Client: The target is a TfoX/Sxy family protein from Alphaproteobacteria: MASPLSEDLAERIRAVLAGTGSLREVRMFGGLCFMLNGNMVAGTSKRGFLVRVGKDQHARALMRPDARSMEMSGRPMQGYVLVDPPPRDEQTLRDWLDLAVAFVKTLPPKPARSMQRRTL

The starting nanobody, numbered sequentially, is: DVQLQASGGGSVQAGGSLRLSCVASQNISNFLSMGWYRQVPGSQRERVALIADSLTSYAGSVEGRFTISRDNAKNSIYLQMNNLKPEDSAVYYCRAEGKGVYWGQGTQVTVSS

This is the structural model for those sequences.
């Protein structure tokens, strides 16, 4: 269930990313995922603020005291950092997002896929 | 503790160029990122440019005119600012992100018409 804090964080992220290229929002996992050219750049969830910094930046990102590796099925996801609590300071939020956008822009675009296309 | 020392500000006519320098007291290769920010009185600091390893990012208003670079041997980052406009007038701050967030002292850039 999305919380008021999760919705507030999503609005802050949206404001920072305004004007960024092919940005798309996808609701999932009780939160909101922000996609740039089909690649996830950031998101919100009950677990906090998710940012994709890339594997080359991952170890240095974890030097931040509020940053942790994002895990899926008990496995760390390389290049994904969960920031908990989410940054209250606007500059800190912008800094995480700026880094994530810079990384994601190095990735090849991914086309969007419809769930209906996979129906058999 | 990390100290950042910014320099290279000054006054220039519109269309001119300036180069800012920021020297760190510690090895900059260990930082997650470094960058340049600017502030006009009454406003929040805004990101101008960011460098993380080989990744660079620029505010839309400066892209194509400003170039951020780093020199690990000199523990420095730079901001080459070309084709300056009056809108670029601000105090420019160097920032580093590692175990914490570190800010340098500002250096004033003034661009006259």
């Amino acid at each position: 269930m999305a919380s008021p804090l999760s919705e507030d964080l999503a609005e802050r992220i949206r404001a920072v990313l305004a004007g960024t290229g092919s940005l798309r929002e996808v609701r999932m996992f009780g939160g909101l995922c922000f996609m740039l050219n089909g690649n996830m750049v950031a998101g919100t969830s009950k677990r906090g603020f998710l940012v994709r910094v890339g594997k080359d930046q991952h170890a240095r990102a974890l030097m931040r005291p509020d940053a942790r590796s994002m895990e899926m099925s008990g496995r760390p996801m390389q290049g994904y950092v969960l920031v908990d609590p989410p940054p209250r300071d606007e500059q800190t939020l912008r800094d995480w997002l700026d880094l994530a956008v810079a990384f994601v822009k190095t990735l090849p675009p991914k086309p969007a896929r419809s769930m209906q296309r996979r129906t058999l | 503790d990390v100290q950042l020392q910014a320099s290279g500000g000054g006054s220039v006519q519109a269309g001119g160029s300036l180069r800012l320098s920021c020297v760190a007291s510690q090895n900059i290769s260990n930082f997650l990122s470094m960058g340049w920010y600017r502030q006009v009185p009454g406003s929040q600091r805004e990101r101008v440019a960011l460098i993380a390893d080989s990744l660079t990012s620029y505010a839309g208003s400066v892209e194509g005119r400003f170039t951020i670079s780093r020199d690990n041997a000199k523990n420095s980052i730079y901001l080459q600012m070309n084709n300056l406009k009056p809108e670029d007038s601000a105090v420019y701050y160097c920032r580093a992100e590692g175990k914490g967030v570190y800010w340098g002292q500002g250096t004033q850039v003034t661009v006259s018409s």

Consultant: Every structure and outcome here is a computed prediction, not a laboratory measurement.

Client: Is L32V/L55I favourable or unfavourable for binding?

Consultant: Strongly unfavourable, by prediction. The binder's L32, in CDR1, rests against target Q57, R60, A61, W96 and L99, while L55, in CDR2, meets target A102 and F103. The variant has no reliable pose. Valine may be too short for its pocket, but the swaps are not separated.

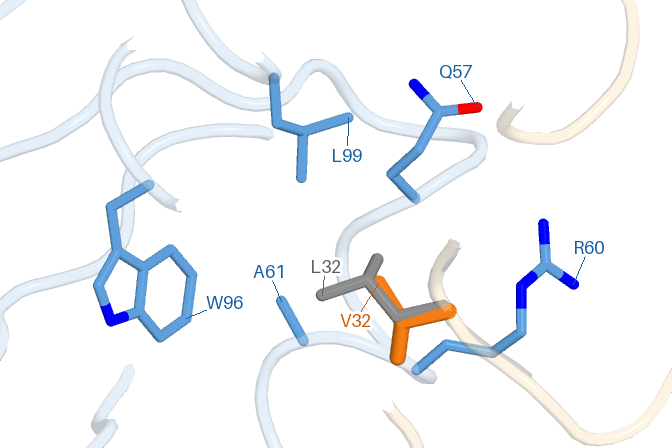
L32V overlaid on the earlier pose near target R60, W96 and L99, with the old side chain gray, the new orange and target residues blue. In every panel, a dashed line is a polar contact in that particular model; a bond that most other predictions lack is treated as absent in the text.

Client: Should D53G/S54D/K99R go into affinity maturation?

Consultant: Yes, it is predicted to boost binding and becomes the reference. In CDR2, G53 gives up a salt bridge to target R60, and position 54 makes no lasting contact either way. In CDR3, K99 lay against target M63, whereas R99 only grazes M63, R64 and P65. These contacts don't explain the gain.

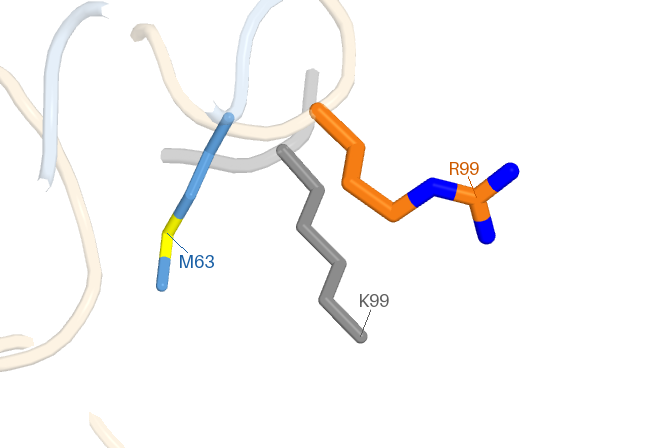
K99R beside target M63.

Client: How does L32Y/L55Y compare with the reference?

Consultant: Its predicted binding is far worse, with no dependable placement. The leucines fit against target R60, A61, W96 and L99, and against Q57 and F103, respectively. Tyrosine's bulky ring may crowd either site.

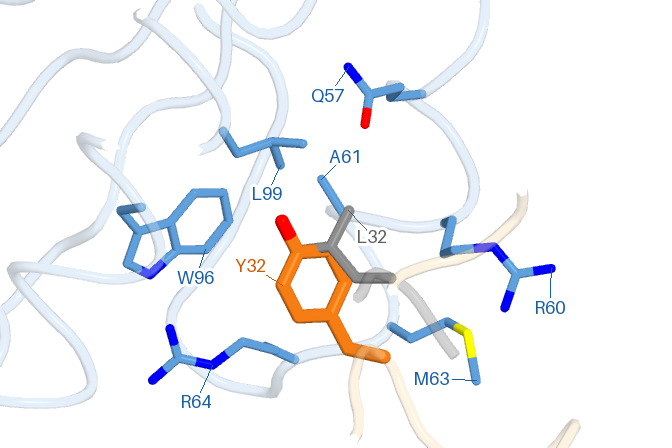
L32Y amid target R60, A61, W96 and L99.

Client: Would A52K/L55Y/R95H be a step backward?

Consultant: Yes, modelled binding worsens sharply and no clear pose emerges. The binder's R95, in CDR3, forms salt bridges with target D89 and D95, which shorter, mostly neutral histidine would struggle to keep. Lysine at 52 also puts positive charge near target R60, and tyrosine adds bulk by F103. Any could contribute.

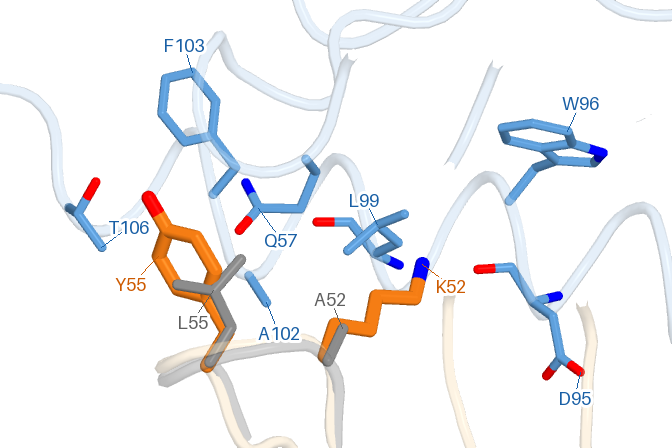
L55Y and A52K overlaid on the earlier pose near target Q57, L99 and F103.

Client: Is F31K/S57N favourable?

Consultant: It is predicted to be unfavourable, and the binder docks differently. Its CDR1 residue 31 loses a backbone hydrogen bond to target R60. Its S57, which skimmed target D98 and A102, becomes an asparagine bonded to the backbone of M63. That bond apparently cannot compensate for the shift.

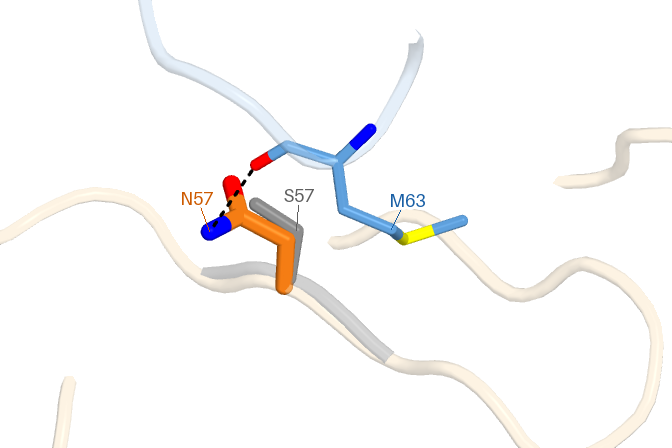
S57N beside target M63, with the old binder overlaid on the new pose.

Client: Does F31Y/R99K belong in the maturation round?

Consultant: No, it is expected to undermine binding. Y31 keeps the backbone bond to target R60, and K99 brushes the same residues as arginine did. However, the binder's G100 loses its backbone hydrogen bond to target R64, which may account for the decline.

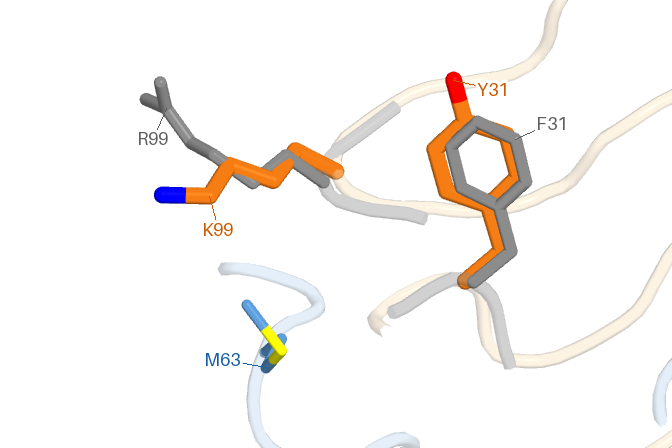
R99K and F31Y, with target M63.

Client: How does the binder fare after G53D/E97T?

Consultant: It is predicted to bind far better and becomes the reference. D53 restores the salt bridge to target R60. In CDR3, E97 paired with target R64 but sat near the like-charged D95; neutral threonine removes that conflict and still touches R64. The binder's L32 now reaches R64 too, and its G98 gains a backbone hydrogen bond there. Relieving repulsion plausibly helps, though neither swap is isolated.

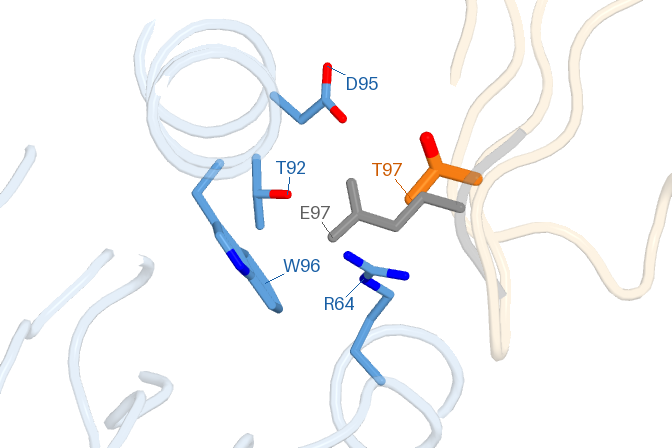
E97T among target R64, T92, D95 and W96.

Client: Is F31Y/L50A a step backward?

Consultant: Yes, a large one in the predictions, leaving no settled pose. The binder's F31 bonds through its backbone to target R60, and L50, in CDR2, leans on target D98. Alanine probably leaves a gap, though the tyrosine may share the blame.

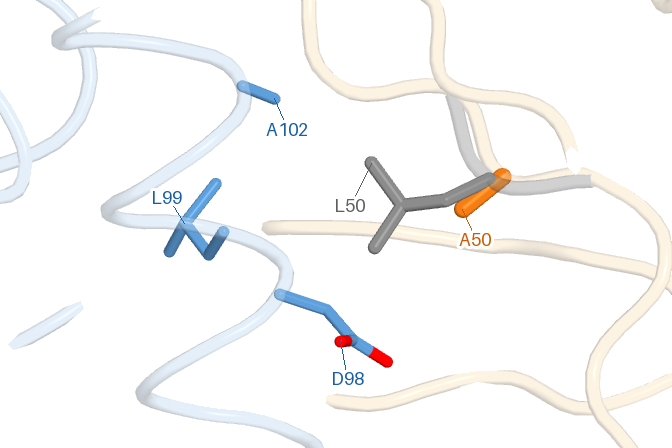
L50A overlaid on the earlier pose by target D98, L99 and A102.

Client: Would you call F31L/R95F favourable or unfavourable?

Consultant: Very unfavourable, as computed, with no credible docking. The binder's R95 lies against target Q91 and pairs with D95, a charge that phenylalanine cannot balance. F31L could also disturb the backbone bond to target R60.

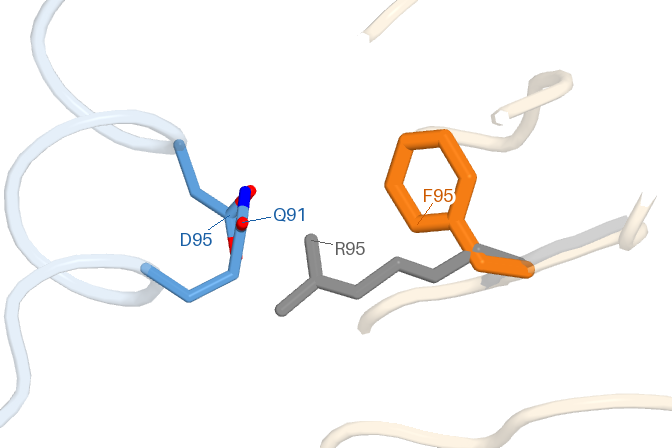
R95F overlaid on the earlier pose by target Q91 and D95.

Client: Should F31L/R95M go forward?

Consultant: No, predicted binding drops steeply and the pose is uncertain. Methionine is long and flexible like arginine but cannot form the salt bridge to target D95. That suggests charge matters, although both this candidate and the previous one carry F31L.

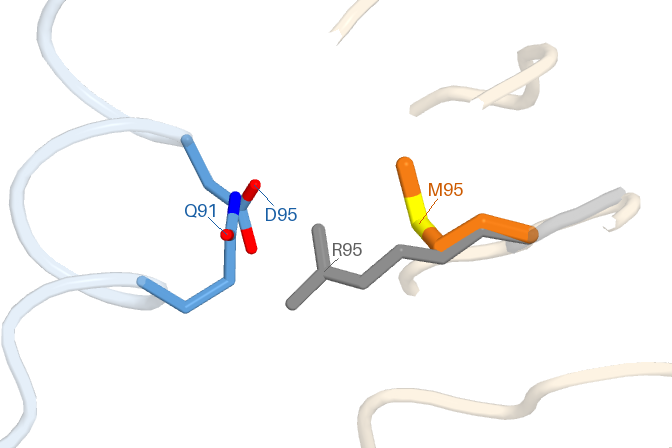
R95M overlaid on the earlier pose near target Q91 and D95.

Client: How does L50Y/G98E measure up to the reference?

Consultant: It is expected to bind far worse and finds no convincing position. Tyrosine may be too large where L50 meets target D98. The binder's G98 bonds through its backbone to target R64, and any side chain could hinder that close approach.

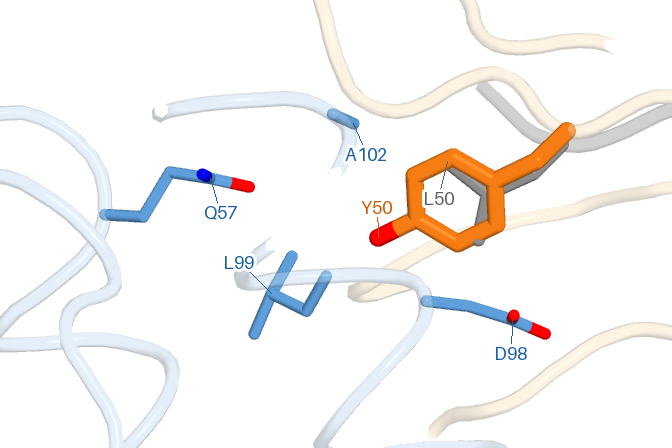
L50Y near target Q57, D98, L99 and A102.

Client: Would L32Q/S57F/G100T set the binder back?

Consultant: Yes, severely, in the modelling; no firm pose remains. Glutamine brings a polar group to where L32 meets target A61, W96 and L99. Phenylalanine adds bulk near target A102, and threonine could strain the backbone that G100 presents to target R64.

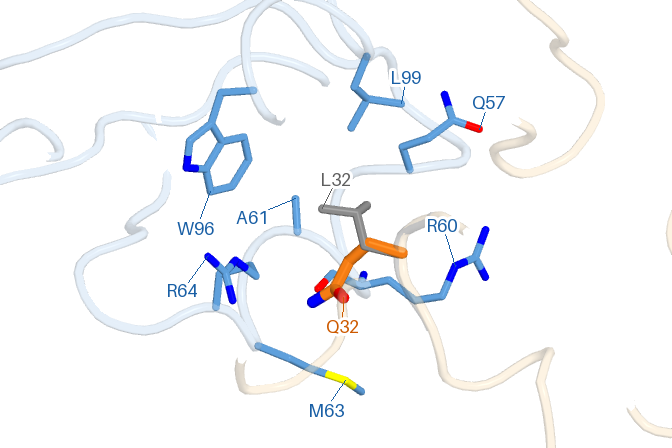
L32Q overlaid on the earlier pose among target A61, R64, W96 and L99.

Client: Does L32V/L55N favour binding?

Consultant: No, the prediction is strongly unfavourable, without a reliable pose. Valine shortens the binder's reach toward target W96 and L99, and polar asparagine seems a poor substitute for L55 against target A102 and F103.

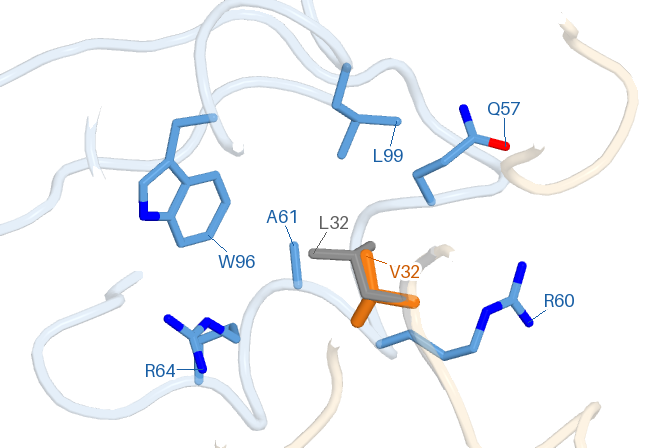
L32V overlaid on the earlier pose near target R60, W96 and L99.

Client: Is L32A/L50G one for affinity maturation?

Consultant: No, it is predicted to weaken binding greatly, and its placement is unresolved. Both swaps strip away leucine side chains, probably leaving hollows beside target W96 and L99 and beside D98.

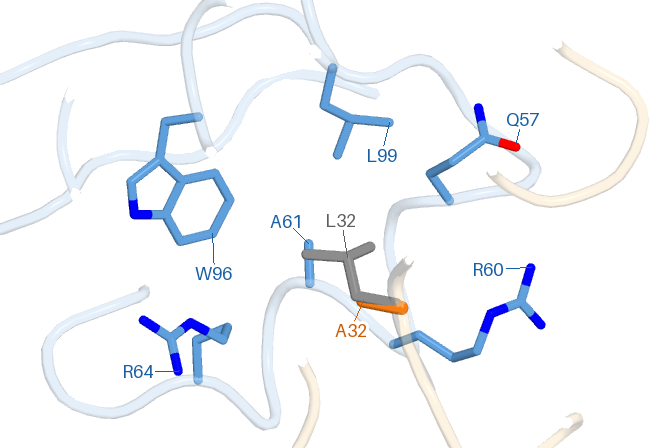
L32A overlaid on the earlier pose by target A61, W96 and L99.

Client: Where does L50P/G98S stand against the reference?

Consultant: Far below it in predicted binding, with no trustworthy pose. Proline may distort the strand that holds residue 50 against target D98, and even a small serine could upset the backbone bond from G98 to target R64.

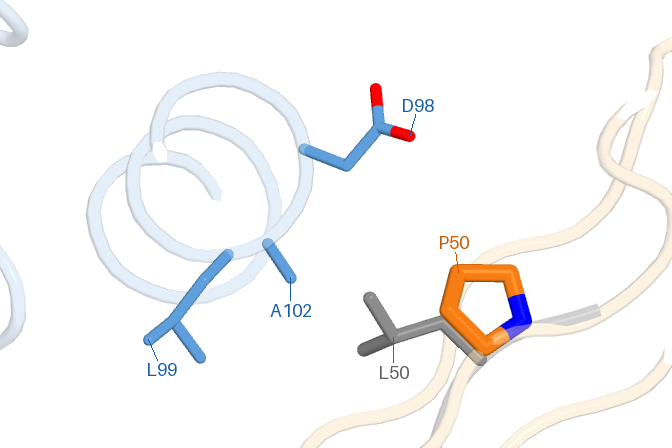
L50P overlaid on the earlier pose near target D98, L99 and A102.

Client: Would L55I/V101A be a step backward?

Consultant: No, it is a predicted step forward and the new reference. I55 keeps target A102 and F103 and trades Q57 for T106, while the binder's S57 settles against A102. Residue 101, in CDR3, only grazes target R64 before and after. Better packing along that helix may outweigh the losses: the binder's D53 salt bridge to R60, R99 backbone bond to R64 and Y37 packing against Q91. Since isoleucine is tolerated here, L32V looks the likelier problem in the first candidate.

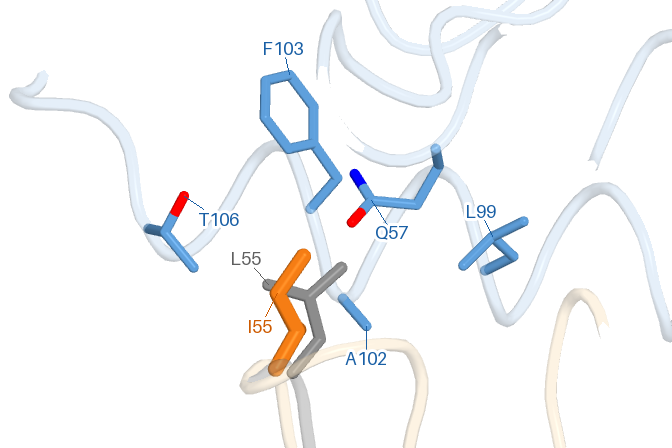
L55I by target Q57, A102, F103 and T106.

Client: Is F31Y/L32S/S57A favourable or unfavourable?

Consultant: Heavily unfavourable, by prediction, with no clear docking. Small, polar serine probably cannot fill the space L32 occupies between target Q57, R60, A61, R64, W96 and L99. The other swaps alter a faint touch on R60 and the contact with A102.

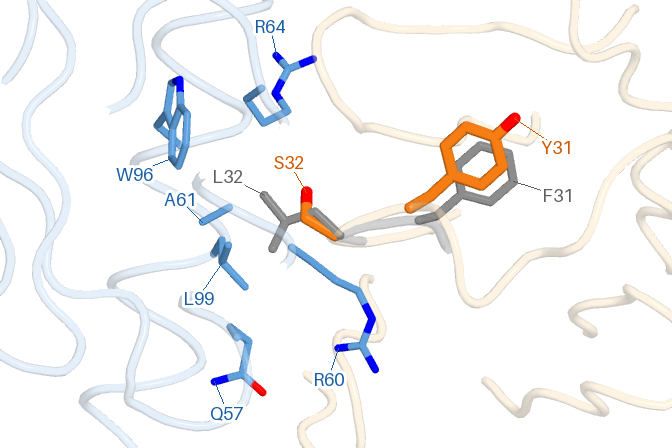
L32S and F31Y overlaid on the earlier pose near target R60, W96 and L99.

Client: Should L32F/A52S/D53E enter the maturation round?

Consultant: No, modelled binding falls sharply and no dependable pose appears. Phenylalanine is hydrophobic but may be the wrong shape for the L32 pocket. Serine adds polarity near target L99, and glutamate keeps a negative charge at a position now close to target D56.

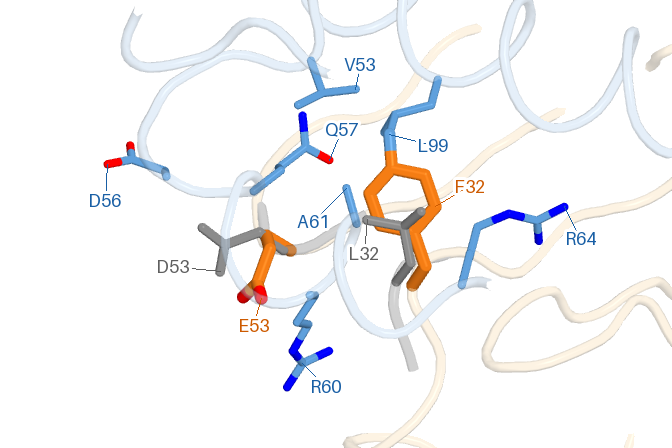
L32F and D53E near target D56, Q57, R60 and L99.

Client: How does I55L/R99E compare?

Consultant: It is predicted to bind comparably, so the reference stays. L55 regains target Q57 and loses T106, keeping A102 and F103. E99 rests on target M63 despite the reversed charge. Both positions seem to allow some latitude, unless the effects cancel.

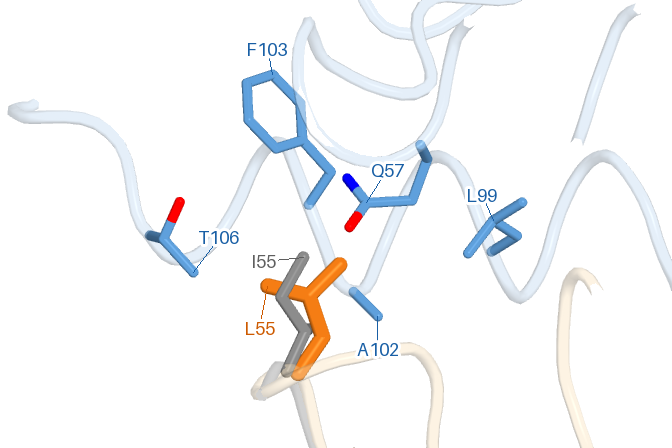
I55L by target Q57, A102, F103 and T106.

Client: Which design is best overall, and what does this target want?

Consultant: The best carries S54D/L55I/E97T/K99R/V101A, with D53 restored. It has a confidently modelled interface and is predicted to bind far better than the start: DVQLQASGGGSVQAGGSLRLSCVASQNISNFLSMGWYRQVPGSQRERVALIADDITSYAGSVEGRFTISRDNAKNSIYLQMNNLKPEDSAVYYCRATGRGAYWGQGTQVTVSS

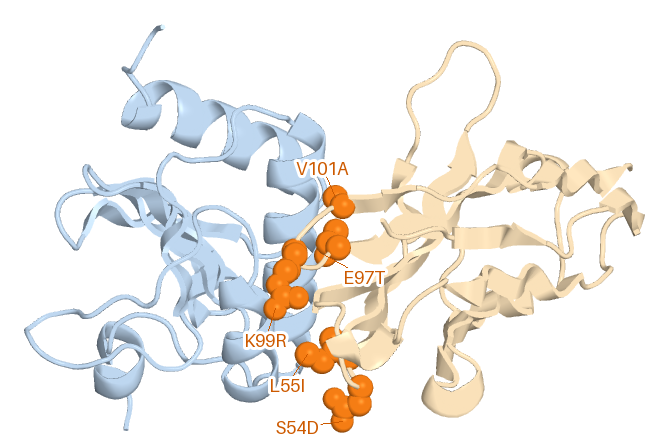
The final complex, with the target pale blue, the binder pale orange and side chains differing from the start as orange spheres.

The predictions favour leucine at binder position 32, nestled among target A61, W96, L99 and their neighbours; leucine at 50 against D98; and isoleucine or leucine at 55 against A102 and F103. They favour arginines at 47 and 95, paired with target D98 and D95, while framework Y37 and W103 meet Q91. In CDR3 they favour neutral threonine at 97, near target D95, and glycines at 98 and 100, whose backbones bond to target R64. The binder's salt bridge to target R60 appears dispensable.

Avoid resizing L32 or L50, placing aromatic or polar residues at 55, removing the charge at 95, or adding side chains to those glycines. Replacing F31 also never features in a gain. Every candidate combines swaps, so these preferences are inferred from recurring patterns.